# Reshaping an antibody Fv against the thioester hydrolase YbgC

The surface this antibody covers on YbgC, an acyl-CoA thioester hydrolase from Pseudomonadota, has three parts: the end of a helix with the loop that follows, a neighboring strand, and the C-terminal helix with its short tail. It offers a mix of nonpolar side chains, charged groups and exposed backbone. Everything said here about binding, structures and outcomes alike, comes from computed predictions rather than measurements.

Target sequence: MTLRVYYEDTDLAGIVYYANYLKFIERGRTEYVREIGLDQTKLKADQGIVFAVRRVEADYLAPAKFDDVLDVVTTLERASGARLVMRQVVERGGAVLFEALVTLVALSETGAPARLPAEIRQALS

Starting Fv: VH: EVQLQQSGAELVRPGASVKLSCTASGFTFTLNYLHWVKQRPEQGLEWIGRIHPGNGKTEYDPSFQGKATITADTSSNTAYLELSSLTSEDTAVYYCTRSNLKLQFYFVYWGQGTSVTVSS VL: DIQMTQSPASLSASVGETVTITCRASGNISKYVAWYQQKQGKSPQLLVYNTKNLYDGVPSRFSGSGSGTQYSLKINSLQPEDFGSYYCQHARGSRGYTFGGGTKLEVK

Backbone model:
Amino acid sequence: MTLRVYYEDTDLAGIVYYANYLKFIERGRTEYVREIGLDQTKLKADQGIVFAVRRVEADYLAPAKFDDVLDVVTTLERASGARLVMRQVVERGGAVLFEALVTLVALSETGAPARLPAEIRQALS
Amino acid sequence: EVQLQQSGAELVRPGASVKLSCTASGFTFTLNYLHWVKQRPEQGLEWIGRIHPGNGKTEYDPSFQGKATITADTSSNTAYLELSSLTSEDTAVYYCTRSNLKLQFYFVYWGQGTSVTVSS
Amino acid sequence: DIQMTQSPASLSASVGETVTITCRASGNISKYVAWYQQKQGKSPQLLVYNTKNLYDGVPSRFSGSGSGTQYSLKINSLQPEDFGSYYCQHARGSRGYTFGGGTKLEVK
Repeated sequence: MTLRVYYEDTDLAGIVYYANYLKFIERGRTEYVREIGLDQTKLKADQGIVFAVRRVEADYLAPAKFDDVLDVVTTLERASGARLVMRQVVERGGAVLFEALVTLVALSETGAPARLPAEIRQALS
Repeated sequence: EVQLQQSGAELVRPGASVKLSCTASGFTFTLNYLHWVKQRPEQGLEWIGRIHPGNGKTEYDPSFQGKATITADTSSNTAYLELSSLTSEDTAVYYCTRSNLKLQFYFVYWGQGTSVTVSS
Repeated sequence: DIQMTQSPASLSASVGETVTITCRASGNISKYVAWYQQKQGKSPQLLVYNTKNLYDGVPSRFSGSGSGTQYSLKINSLQPEDFGSYYCQHARGSRGYTFGGGTKLEVK
């Protein structure tokens, strides 16, 4: 997923405000779910399952600046039980600026952890 | 087991159309992109496009816009590649192929290929 | 968009030799590079993904490397079953998919 840094994304120093990387990678996860062909709206309607972020572990390696063109690359690190761990990287021209491990949990209609949908488990093979 | 079974060889005339099929089993058809790849004799592989069978969304390489049409039928777990206005440059083997979640950028499972020959 | 230039186009080698095949990208593609093997009359098979990771069941005599715009596949101590065609590939989701022109590896 590709995006451009706008003034609204930056602080007084002209670099991306640290919290906005979490918004960038959220867009990356949304595109990742589309890429793997998972319809989250249909999954909720048919099975009552939604995903919530449980943990984010992030490293801020180099700053992004106004008008930079960034790539958000999302890959699956692990999947087991009710959890997906995604590795998300923000790059500029192939150089890594930010990296995170994001833990998602599948939740049932009651809000309790639920086993990963069969569709996801079958897509891992 | 994941299987992609493709339709048989085609011999067609220039200017005609052909519709190739790829029947999937061993995975959830509606959740996985299916891709089509062309291989001309003594030439490399070319990505044609893909379909998400669950929502019908398609993407094409710009060089195949207007040449190729990719569709899917979820009732039969079958994807299709239609090639129009055939010329000798369309003579090739056509593969359907699939990635998986851990290898999302790569083609892990391949059909056996369908040979298309365009001849006058 | 990214072009992949693969070399050599053909290569002759003997069993037991070590060979290297290269791909050059027209722009920086990070590590999203794969290598495929295609034996005569068969479908391609994935060998290497993410530049250097071996796919399940691929012998350790295969190795991938590279960064930036240059990537390589190395085959140590060629075996009789290694002869065939090899293709590199770059892809990044909706940005499309690009293959190199291929390398035909033949027995000398």

Residues are numbered sequentially along each chain, not by an antibody scheme. At the start, VH Leu101 in CDR-H3 sits among target Ile36, Leu76, Ala123 and Leu124. CDR-H1 and CDR-H2 cover the helix end around target Glu35, while VL Tyr32 rests against target Val73. Each round tests a substitution in the current lead, the best design so far.

## Round 1: VH K102L

With K102L in CDR-H3, the Fv is predicted to bind more tightly and becomes the current lead. VH Lys102 only grazes target Leu76 and Leu124, whereas leucine settles against both. VH Tyr33 also gains a hydrogen bond to the backbone of target Glu35. A nonpolar side chain probably suits this leucine patch better than a flexible, charged one.

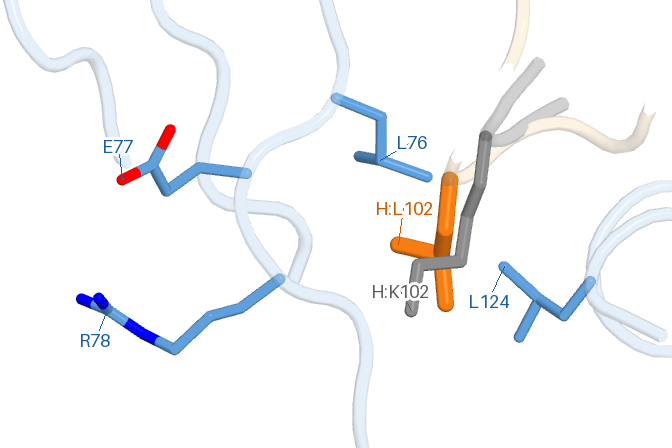
VH K102L beside target Leu76, Glu77, Arg78 and Leu124, with the old side chain gray, the new one orange and target residues blue. The close-ups each come from a single predicted structure, whose polar contacts are dashed; some don't hold up in repeat predictions, and the text doesn't count them.

## Round 2: VH Y33F

Y33F in CDR-H1 leaves predicted affinity about the same, so tyrosine stays. Removing the hydroxyl costs the hydrogen bond to the backbone of target Glu35, but the ring still lies against that residue. Elsewhere, VH Leu31 gains contact with target Gln122, and VH Tyr109 no longer rests against target Ser125. These gains and losses may offset one another.

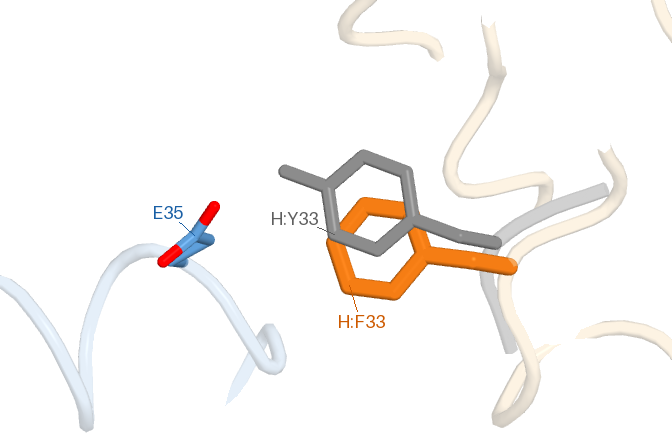
VH Y33F next to target Glu35.

## Round 3: VH N100T

Predicted affinity rises with N100T in CDR-H3, and the substitution is kept. VH Asn100 touches target Leu124 and Ser125, while threonine touches only Ser125. VH Asn32 gains contact with target Ala123, and VH Leu101 loses contact with target Leu76. The contacts do not clearly explain the gain, though threonine, which branches close to the backbone, may help steady the loop.

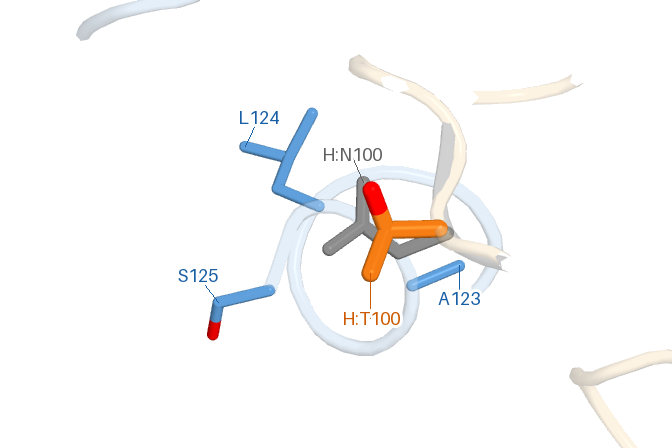
VH N100T beside target Ala123, Leu124 and Ser125.

## Round 4: VH Y33F

Tried on the lead that now contains VH Thr100, Y33F ranks better and is carried forward. As before, the ring stays against target Glu35 and the hydrogen bond to its backbone disappears. This time, however, neighboring VH Asn32 gains a hydrogen bond to the backbone of target Gln122, which may tip the balance. A substitution that is neutral in one background can be worth retesting in another.

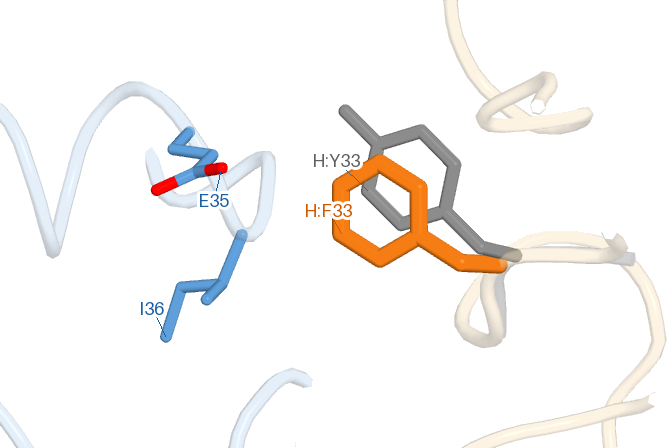
VH Y33F with target Glu35 and Ile36.

## Round 5: VH Q104N

Q104N in CDR-H3 is computed to be unfavorable, and the current lead stands. VH Gln104 hydrogen-bonds to the backbone of target Thr74 and leans on Thr75, while asparagine makes no lasting contact. The backbone hydrogen bond between VH Leu102 and target Leu124 also goes. Asparagine offers the same amide on a side chain one carbon shorter, apparently too short to reach the strand.

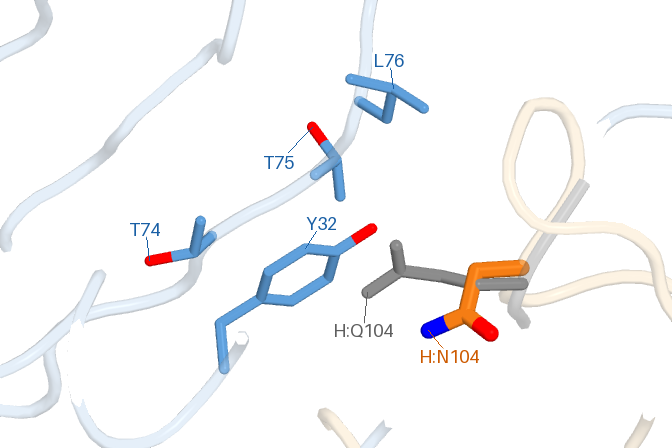
VH Q104N near target Tyr32, Thr74, Thr75 and Leu76.

## Round 6: VH L102S

The L102S variant is predicted to bind more weakly and is set aside. In the current lead, VH Leu102 nestles against target Leu76, Arg78 and Leu124. Serine preserves the backbone hydrogen bond with Leu124 and adds another from its hydroxyl, but gives up the side-chain packing. Nonpolar contact seems to be worth more here than the extra polar bond.

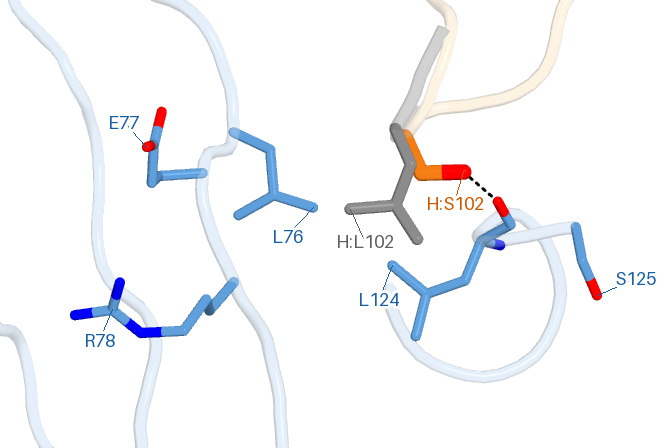
VH L102S among target Leu76, Glu77, Arg78, Leu124 and Ser125.

## Round 7: VL I29V

I29V in CDR-L1 ranks about level with the current lead and is not adopted. Neither side chain makes sustained contact with the target. Nearby, VL Ser30 gains a hydrogen bond to target Glu91, and VL Lys31 is no longer close to the like charge of target Arg87. Both changes look helpful, yet they bring no clear predicted benefit.

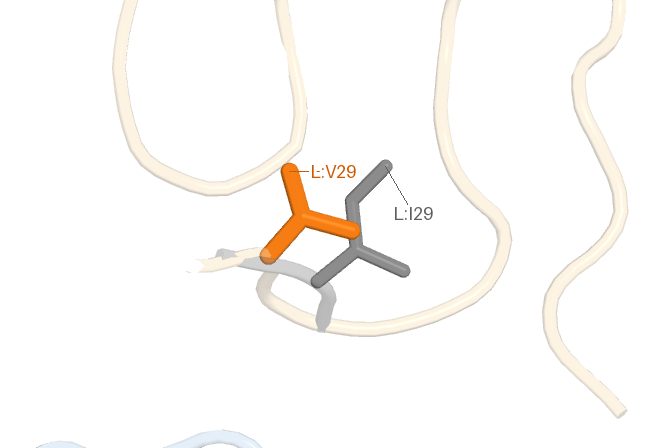
VL I29V, with no target residue close enough to be drawn.

## Round 8: VH F33W

Predicted affinity holds steady with F33W, so VH Phe33 remains. Tryptophan keeps the contact with target Glu35 and adds a hydrogen bond to its backbone, but VH Leu102 loses its backbone bond with target Leu124. The larger ring appears to fit, with the local gain perhaps canceled by the loss in CDR-H3.

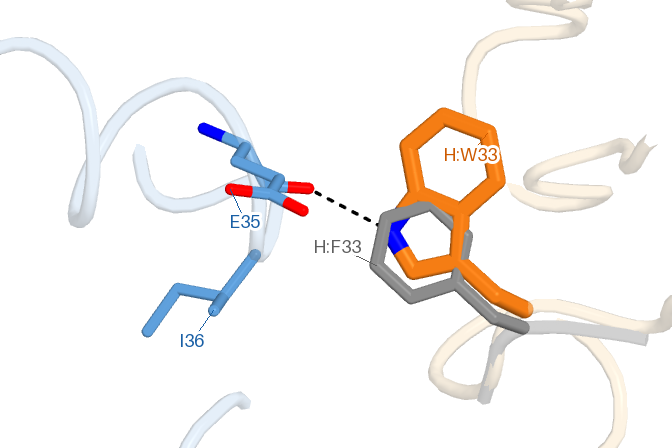
VH F33W beside target Glu35 and Ile36.

## Round 9: VL R92Q

R92Q in CDR-L3 is computed to be roughly neutral and is not retained. VL Arg92 forms a salt bridge with target Glu91 in the current lead, whereas glutamine finds no stable partner on the target. The bridge may contribute little, as is common when water competes for the charged groups.

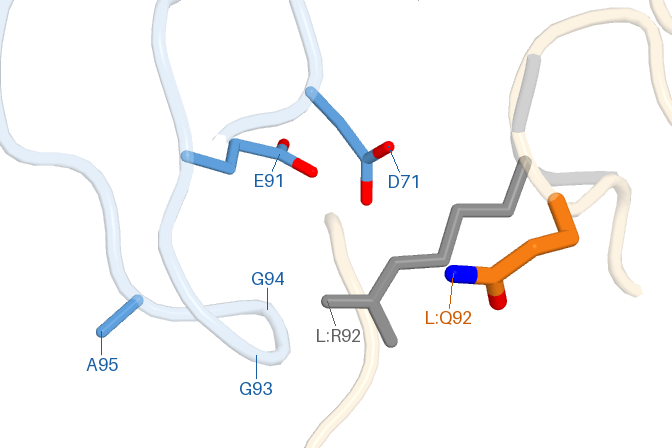
VL R92Q near target Asp71, Glu91, Gly93, Gly94 and Ala95.

## Round 10: VH Q104P

Predicted affinity falls sharply with Q104P, and glutamine stays. Proline abandons target Thr74 and Thr75 for the helix residues Tyr32, Glu35 and Ile36, and the Fv shifts on the target. VH Phe33 gains contact with target Ile36, but VH Asn32 loses its hold on target Gln122 and Ala123, and VH Thr100 loses a hydrogen bond to the backbone of target Leu124.

Proline cannot donate a hydrogen bond and restricts the backbone, so it probably bends CDR-H3 out of its favored shape. As with asparagine, losing the strand contact accompanies a poorer prediction.

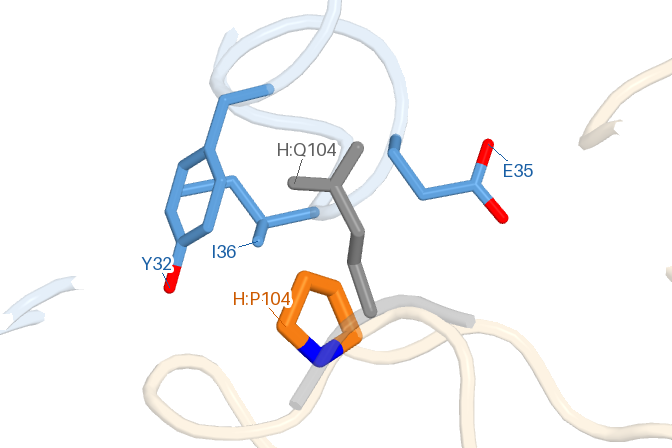
VH Q104P with target Tyr32, Glu35 and Ile36, the old binder superimposed on the new pose.

## Round 11: VL R92H

With R92H, the design ranks about the same, and the current lead is unchanged. The salt bridge to target Glu91 disappears, and histidine makes no persistent contact in its place. Since glutamine behaves likewise, this charge pair looks dispensable.

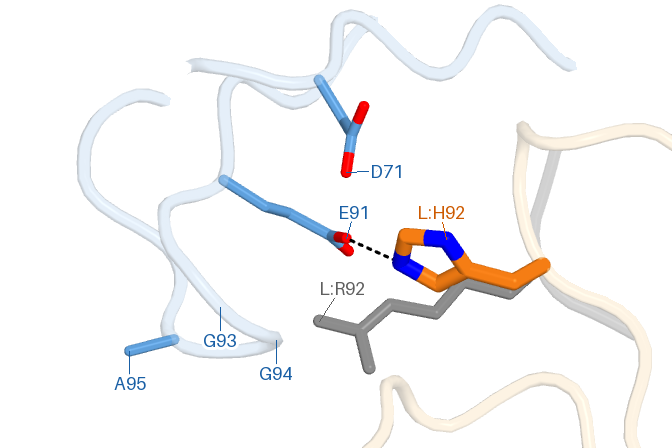
VL R92H near target Asp71, Glu91, Gly93, Gly94 and Ala95.

## Round 12: VH L102V

The L102V variant is predicted to bind far more weakly and is dropped. Valine still touches target Leu76 but loses Arg78 and Leu124, including the backbone hydrogen bond. In CDR-H1, VH Thr28 and Asn32 lose their hydrogen bonds to target Gln122, and contact with target Ala123 passes from VH Asn32 to VH Leu31.

Valine is shorter than leucine and branches nearer the backbone. Taken with lysine and serine, it suggests that this position needs the reach and shape of leucine as well as its nonpolar character.

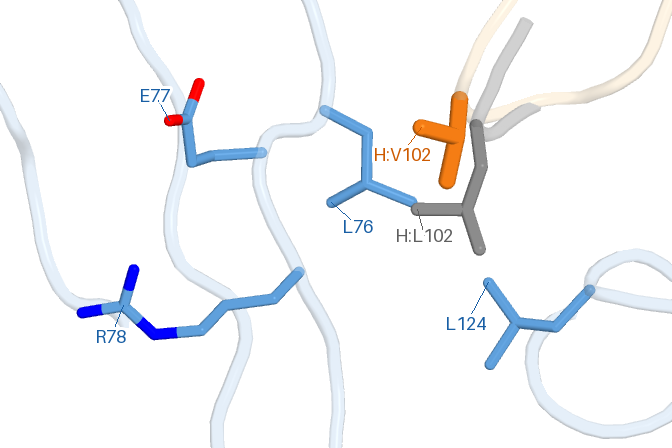
VH L102V beside target Leu76, Glu77, Arg78 and Leu124.

## Round 13: VH H52S

H52S in CDR-H2 is computed to be favorable and joins the current lead. VH His52 lies against target Ile36 and hydrogen-bonds to its backbone, while serine bonds to the backbone of Glu35 instead.

CDR-H1 contacts rearrange too. VH Thr28 now touches target Glu119 and bonds to its backbone, and it trades a bond to the side chain of target Gln122 for one between their backbones. VH Asn32 lets go of target Gln122 and Ala123. The smaller serine may allow both loops to seat more comfortably.

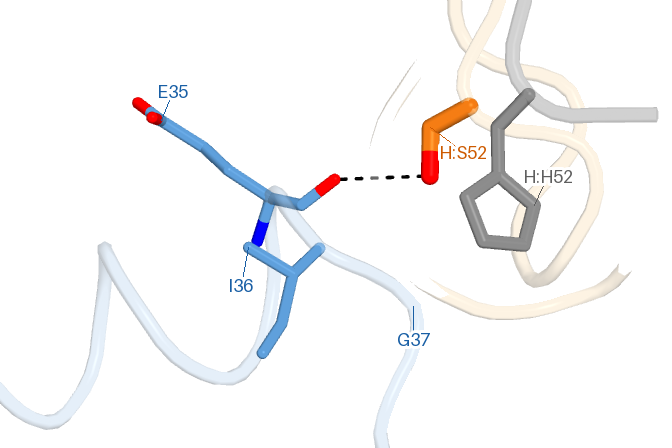
VH H52S with target Glu35, Ile36 and Gly37.

## Round 14: VL R95T

R95T in CDR-L3 makes no appreciable difference to predicted affinity, so arginine is kept. Neither residue engages the target consistently, which probably explains why removing the charge matters so little.

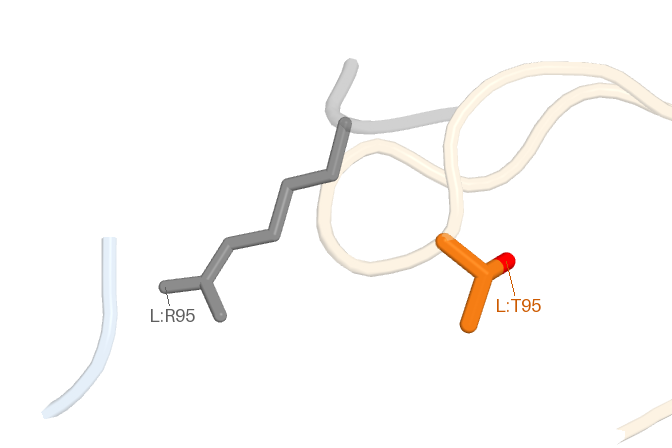
VL R95T with the old binder superimposed on the new pose and no target residue close enough to be drawn.

## The resulting design: VH Y33F/H52S/N100T/K102L

The best design carries VH Y33F/H52S/N100T/K102L with an unchanged VL. It ranks far better than the starting Fv, and its interface is predicted with confidence.

Final Fv: VH: EVQLQQSGAELVRPGASVKLSCTASGFTFTLNFLHWVKQRPEQGLEWIGRISPGNGKTEYDPSFQGKATITADTSSNTAYLELSSLTSEDTAVYYCTRSTLLLQFYFVYWGQGTSVTVSS VL: DIQMTQSPASLSASVGETVTITCRASGNISKYVAWYQQKQGKSPQLLVYNTKNLYDGVPSRFSGSGSGTQYSLKINSLQPEDFGSYYCQHARGSRGYTFGGGTKLEVK

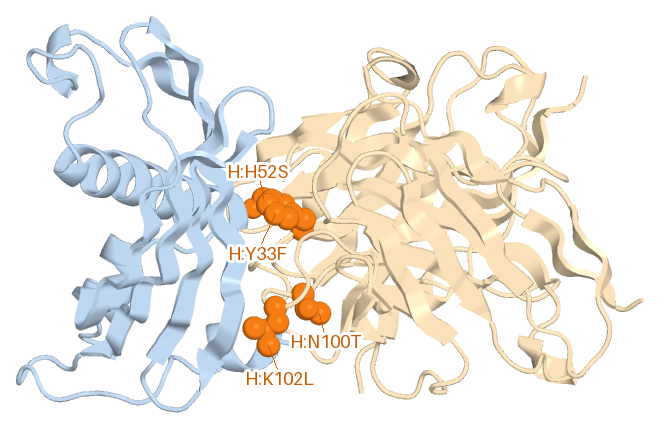
The whole final complex, with the target pale blue, the binder pale orange and the side chains that differ from the start as orange spheres.

## What YbgC wants from a binder

The predictions favor a nonpolar CDR-H3 core, with VH Leu101 against target Ile36, Ala123 and Leu124, and VH Leu102 against target Leu76, Arg78 and Leu124. Both also pair their backbones with the target's C-terminal segment, where VH Thr100 and Tyr109 add hydrogen bonds. VH Thr28 and Leu31 hold the adjoining helix, while the aromatic VH Phe105 and VL Tyr32 cover target Val73 and Thr75.

Around target Glu35, the models prefer a small polar serine at VH 52 and accommodate aromatic rings at VH 33. Phenylalanine outranks tyrosine there once VH Thr100 is present, and tryptophan does about as well as phenylalanine. At VH 104, glutamine is the best residue tried, although its strand contact is not among the steady contacts of the final model.

The predictions argue against lysine, serine and valine at VH 102, and against asparagine and especially proline at VH 104. The substitutions tested at VL 29, 92 and 95 change little. Overall, they favor well-fitted heavy-chain side chains and hydrogen bonds to the target's backbone over a peripheral charge pair.